Biochemist: A methionine, flanked by a proline and a leucine, marks the site on our target, Peptidase M15, where a 90-residue helical minibinder sits.

The target sequence is: MAVKTYSLAKDGNKKLSEHFRVKEFACRDGSDIVLIDTKLIDILEKIRVYYGLPVKITSGYRTVSYNKSVGGASASYHIKGMAADIVVTGKTPRDMCLRGINLGIKGVGIYTWGIHVDTRTVPKLWYQVKSGASYIYVPMLANIPAGLFNNTL

The starting binder is: MSKKELIKILARMLTSPLAGKPEKVRKKVYEEIVKIVKKSVDKGELDAEKIWKKWLKLLKKYGVEASKVMSEEFAKELKEAFKKVLKDLQ

The two are predicted to dock like this:
Amino acid sequence: MAVKTYSLAKDGNKKLSEHFRVKEFACRDGSDIVLIDTKLIDILEKIRVYYGLPVKITSGYRTVSYNKSVGGASASYHIKGMAADIVVTGKTPRDMCLRGINLGIKGVGIYTWGIHVDTRTVPKLWYQVKSGASYIYVPMLANIPAGLFNNTL
Amino acid sequence: MSKKELIKILARMLTSPLAGKPEKVRKKVYEEIVKIVKKSVDKGELDAEKIWKKWLKLLKKYGVEASKVMSEEFAKELKEAFKKVLKDLQ
């Protein structure tokens, strides 16, 4: 799998696939360089096709400085262009996570509002807890509780 | 975030490896972790290693073998996450 480099100014409207364009993955700090792993796009297309609904990319590629400013981990796959945070309207984070696992996605993180997916090769599942100014990634087993974020067990 | 909410977060963290166990067991473990952490907060003695050891003993009390519900790597990562959240109670 290849991580490719794009220019937001030159390539922003370029289609990466049927449903995704370069600009959707640009760093929110406005940087012109965008790194995108082609395997990430393949994963996102599978999710898009499965649901038949738009997949909103809330965060894609991140520069090192931007990742730090939002409390991201120093080894974040977002810095490598290998991760996306996503929302599908009407789908719970738990449902999206379970679907991602069934589609063979190896890196899945669960937020209260959406999920993180990445192209790592060794399976890793976690959920996020905010602690002070930082996000802490708590490892989780695939048997995901229905009430993970609703004060139930 | 209040101390009460942080205690609940810590208890959920240490109960999450038991997601495959009956709800009654998970609830009892959760409640006992809340008690353990709250007692440590009340005494001003927040020691991650002590709480971790009490949790492992708690798992044995309920017939849960830690090595069968989580790998060594998973346990290490969970402990590091636990320590980070615990710092906010101090």

How do they meet?

Structural biologist: Every structure and outcome we discuss is a computational prediction, with no measurement behind it. That methionine is target M140, and binder F74, in helix 4, rests against it and its neighbours P139 and L141. On the same helix, E77 forms a salt bridge with target K124. In helix 1, I9 and M13 meet target V129 and V138 respectively, while helix 2 reaches target L153. Each variant is compared with the incumbent, the best design so far.

Biochemist: What does the mutation I9L do? The isoleucine lies against target V129.

Structural biologist: This variant outperforms the starting design in silico and becomes the incumbent. Leucine touches the same valine, so the contacts don't explain the gain. It may simply suit the helix better, since it branches farther from the backbone.

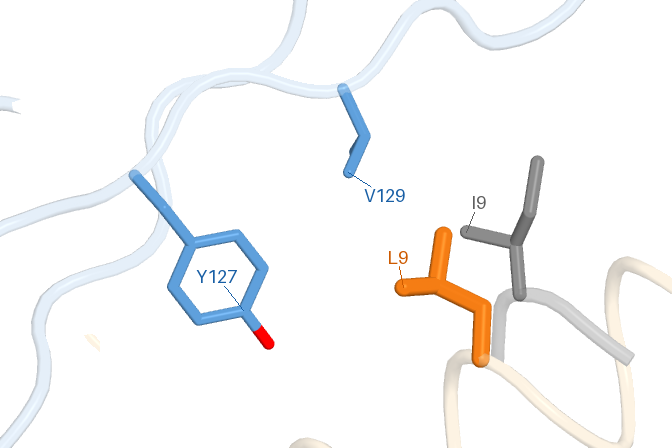
I9L beside target Y127 and V129, with the old side chain gray, the new one orange and target residues blue. These views use one predicted model apiece and draw its polar contacts as dashes; the text counts only contacts that most of the models share.

Biochemist: Binder A19, in the loop after helix 1, touches target N143. What about A19F?

Structural biologist: It underperforms in silico, so alanine stays. No reliable placement emerges for the binder, which leaves no new contacts to interpret. Possibly this interface cannot seat so large a ring.

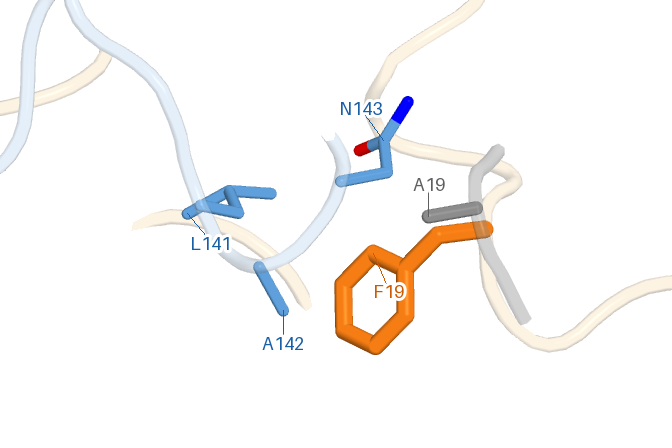
A19F with target L141, A142 and N143.

Biochemist: And S16I? That serine in helix 1 only grazes target L141.

Structural biologist: S16I outperforms the incumbent in silico and is kept alongside I9L. Isoleucine settles against target M140 and L141. Both are hydrophobic, and a branched hydrocarbon probably covers them better than a small, polar serine can. Elsewhere, binder K84 loses contact with target I136.

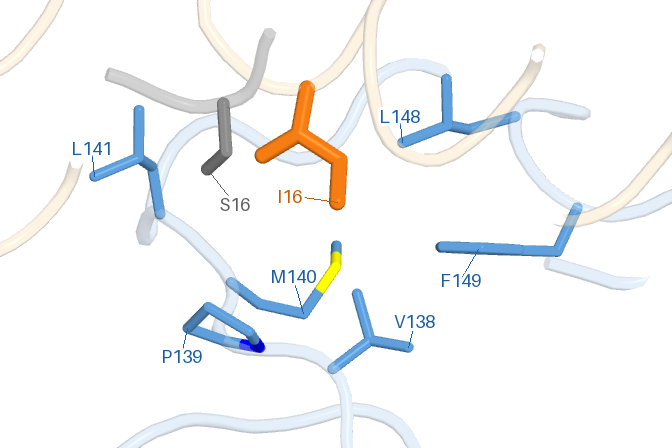
S16I among target V138, P139, M140, L141, L148 and F149.

Biochemist: With I16 present, binder A19 touches target N143 and P145. How does A19F fare here?

Structural biologist: Now it outperforms the incumbent in silico, and it is carried forward. The ring nestles among target M140, N143, I144, P145 and L148, a largely nonpolar surface. The two A19F variants differ only at position 16, so I16 may hold the binder where the ring can fit. The value of a mutation can depend on its neighbours.

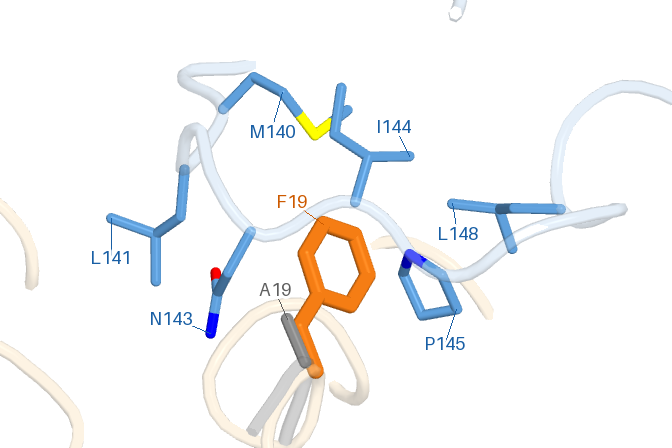
A19F surrounded by target M140, L141, N143, I144, P145 and L148.

Biochemist: R12, in helix 1, just brushes target L148. What happens with R12F?

Structural biologist: The variant outperforms in silico and takes over as incumbent. F12 contacts target Y127, M140, L148 and F149, and binder A81 picks up target P139. This aromatic and aliphatic patch likely prefers a phenyl ring to arginine, whose charge is costly to bury.

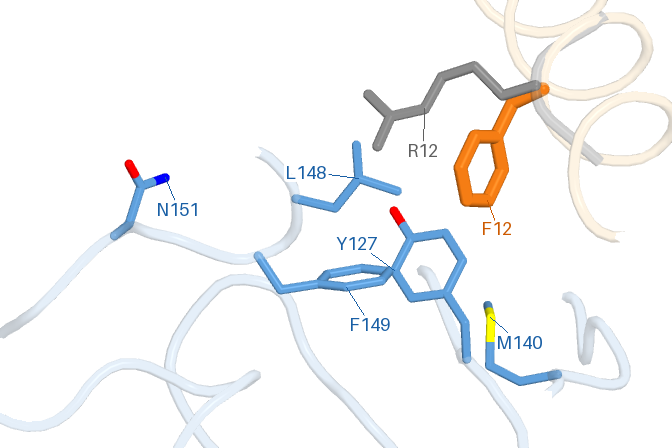
R12F with target Y127, M140, L148, F149 and N151.

Biochemist: Over in helix 4, D88 makes only glancing contact with target I136. What of D88H?

Structural biologist: It underperforms in silico by a wide margin and is dropped. Histidine finds no consistent partner on the target, and the binder shifts. Losing the negative charge might matter, but so slight a contact hardly explains the result.

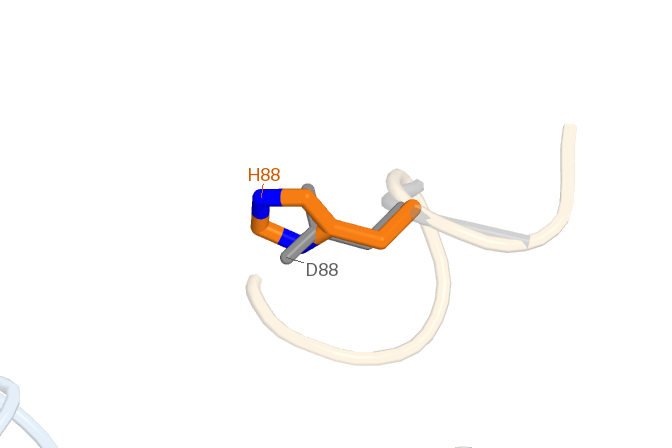
D88H, with the old binder laid onto the new pose and no target residue close enough to draw.

Biochemist: How about V69R, at a binder loop residue that skims target L141?

Structural biologist: That one heavily underperforms in silico, so valine remains. Arginine likewise only skims L141. Binder V85 gains target I136, but binder F19 loses target I144 and binder A81 loses target P139. The harm may be indirect, with a long, charged side chain disturbing how the binder sits.

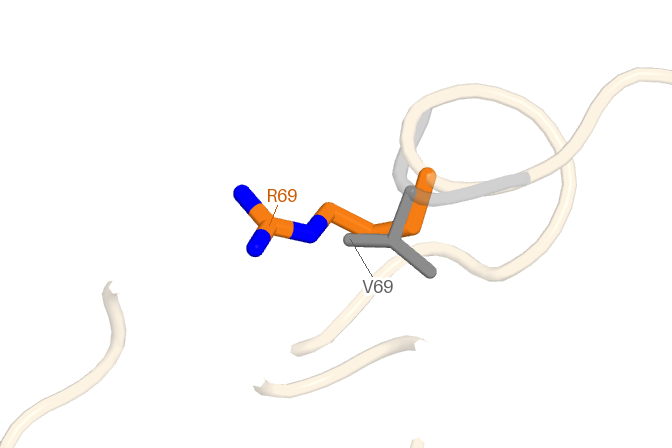
V69R, with the old binder superposed on the new pose and no target residue within drawing range.

Biochemist: In the incumbent, L9 now leans on target I136. What does L9E give?

Structural biologist: A variant that greatly underperforms in silico and is set aside. The binder adopts a different pose, where glutamate hydrogen-bonds to target T112 and Y127 and lies against T112 and V129. A carboxylate presumably suits the nonpolar I136 poorly, and new hydrogen bonds need not make up for a rearranged interface.

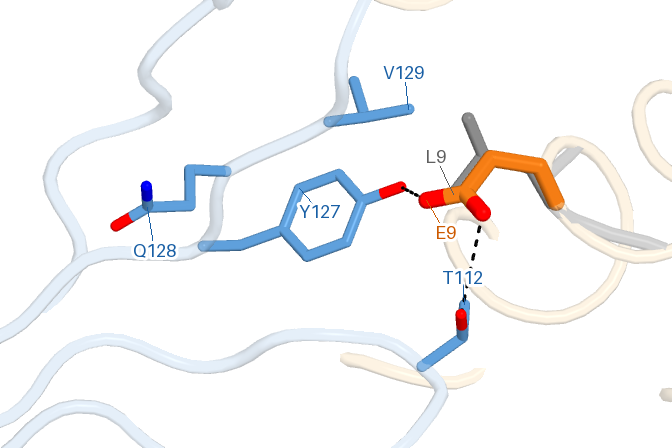
L9E near target T112, Y127, Q128 and V129, with the old binder laid onto the new pose.

Biochemist: I16 covers target M140 and L141. What if it becomes its isomer, in I16L?

Structural biologist: In silico it underperforms sharply, and isoleucine stays. Leucine keeps M140 but trades L141 for target P145 as the binder shifts. Binder L9 and F12 reach target N151, and F12 also meets P145, while binder M1, L9 and F12 lose target S131, I136 and Y127 respectively. Shape seems to matter here as well as hydrophobicity: this same swap helps at position 9.

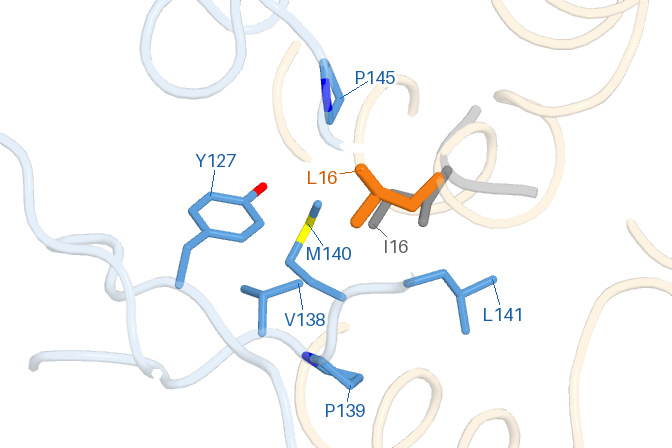
I16L with target Y127, V138, P139, M140, L141 and P145.

Biochemist: Next door, loop residue P17 scarcely reaches target L141. What does P17N do?

Structural biologist: It strongly underperforms the incumbent in silico and is not kept. Asparagine hydrogen-bonds to the backbone of target P139 and L141 and contacts M140 and L141. Binder L9, F12 and F19 gain contacts too, but F12 loses target M140 and F149, and I16 loses L141. Proline's rigidity may keep those hydrophobic neighbours in register.

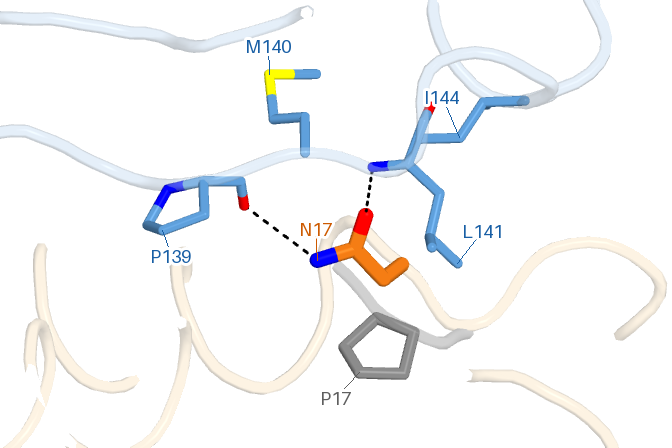
P17N beside target P139, M140, L141 and I144, with the old binder overlaid on the new pose.

Biochemist: R26, in helix 2, rests on target P145. How does R26V compare?

Structural biologist: It underperforms severely in silico, so arginine is retained. The binder's position is too uncertain to assign contacts. Valine is short, uncharged and less comfortable in a helix, and any of those could contribute.

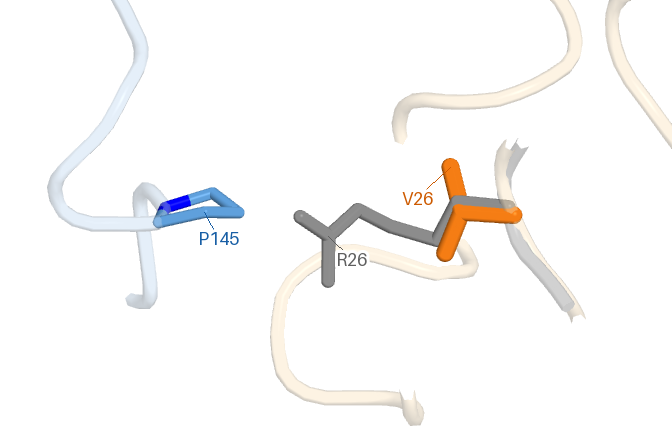
R26V and target P145, with the variant laid onto the earlier design's pose.

Biochemist: F19 lies among target M140, N143, I144, P145 and L148. What about F19I?

Structural biologist: The variant substantially underperforms in silico, and phenylalanine stays. Isoleucine holds N143, I144 and P145 and adds target L141, but misses M140 and L148. Despite gains elsewhere, including a hydrogen bond from binder D88 to target S131, binder M1, L9 and F12 lose target S131, I136 and Y127 respectively. With I16 in place, the ring apparently offers a reach that alanine and isoleucine lack.

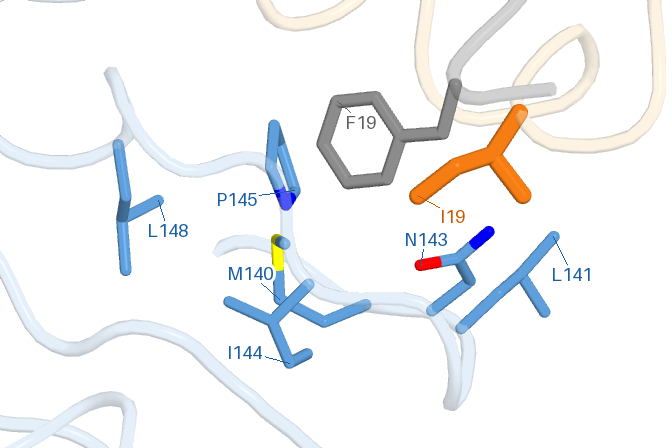
F19I among target M140, L141, N143, I144, P145 and L148.

Biochemist: L6, in helix 1, has only a faint contact with target I136. And L6Q?

Structural biologist: It underperforms in silico by a long way and is discarded. Glutamine makes no lasting target contact, the binder moves, and its A81 comes off target P139. Leucine might support the binder's own helical packing, though the interface contacts cannot establish that.

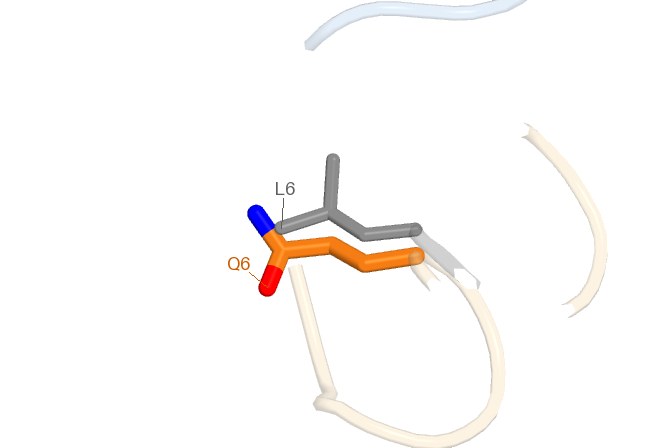
L6Q, with the old binder laid onto the new pose and no target residue near enough to show.

Biochemist: M13 sits against target V138 from the same helix. What comes of M13V?

Structural biologist: Valine markedly underperforms methionine in silico, leaving the incumbent unchanged. The binder docks differently, with V13 merely grazing target L125. Methionine's long, flexible chain probably spans a gap to V138 that valine cannot.

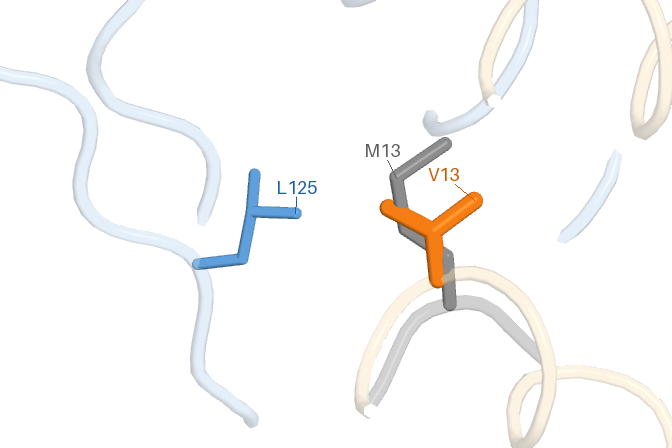
M13V near target L125, with the old binder superposed on the new pose.

Biochemist: E77 pairs with target K124 and also touches target P139. What does E77I do?

Structural biologist: In silico, E77I underperforms by a large margin, so glutamate remains. The prediction settles on no dependable arrangement. Isoleucine could in principle lie against a proline, but it cannot form a salt bridge, which suggests that the charge pair matters.

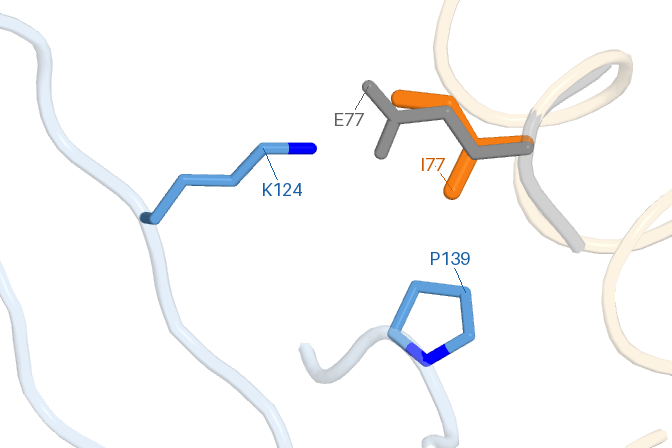
E77I with target K124 and P139, the variant overlaid on the earlier design's pose.

Biochemist: At the binder's N-terminus, M1 contacts target V129 and S131. How does M1Y fare?

Structural biologist: It heavily underperforms in silico and is not adopted. Without a trustworthy pose, the cause is unclear. A rigid ring may fit beside that target strand less readily than a pliable methionine.

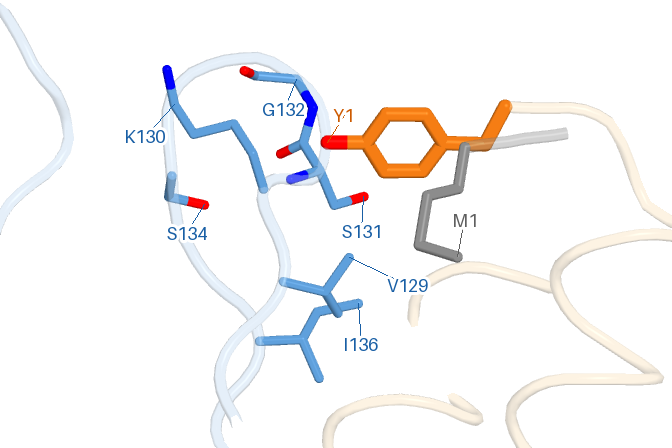
M1Y near target V129, K130, S131 and I136, with the variant laid onto the earlier design's pose.

Biochemist: And R26K, changing the arginine that lies on target P145?

Structural biologist: It roughly matches the incumbent in silico, and R26 stays. Lysine only brushes P145, and binder F12 loses target F149. Since lysine is tolerated and valine is not, length, positive charge or helix preference may count for more than close contact with P145.

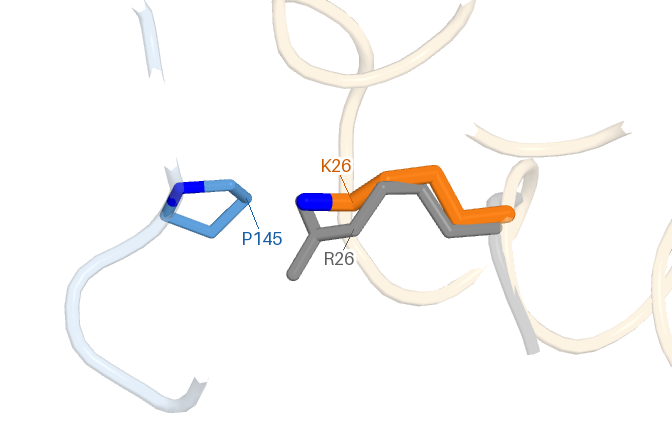
R26K beside target P145.

Biochemist: Which design is best overall?

Structural biologist: The one carrying I9L, R12F, S16I and A19F. It far outperforms the starting design in silico, and its interface is predicted with confidence.

Its sequence is: MSKKELIKLLAFMLTIPLFGKPEKVRKKVYEEIVKIVKKSVDKGELDAEKIWKKWLKLLKKYGVEASKVMSEEFAKELKEAFKKVLKDLQ

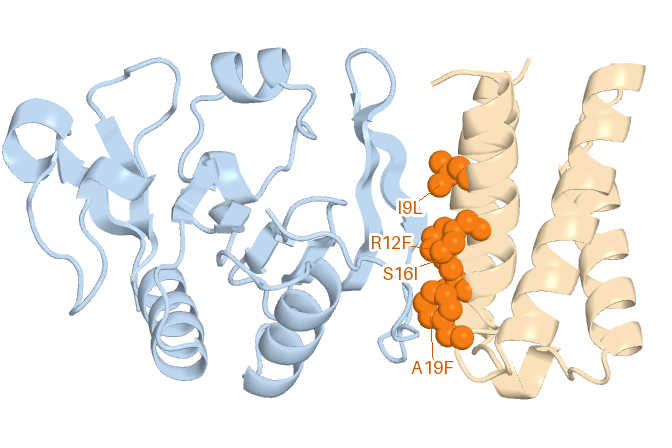
The whole final complex, with the target pale blue, the binder pale orange and side chains that differ from the start as orange spheres.

Biochemist: So what does this target want from a binder?

Structural biologist: The predictions favor closely fitted hydrophobic side chains around target M140. That means phenylalanine at binder position 12 for the patch including target Y127, L148 and F149, isoleucine at 16 for target M140 and L141, and, with that isoleucine present, phenylalanine at 19 to span the loop from M140 to L148. Binder F74 and A81 also cover target P139, though no variant tests them.

Along the target's strands, they favor methionine at binder positions 1 and 13, leucine at 9, and glutamate at 77 opposite target K124. Position 26 accepts arginine or lysine.

They argue against a negative charge at 9, valine at 13 or 26, and the assumption that similar hydrophobic residues are interchangeable. They also favor keeping binder L6, P17, V69 and D88: each hardly touches the target, yet the one replacement tried at each carries a large predicted cost.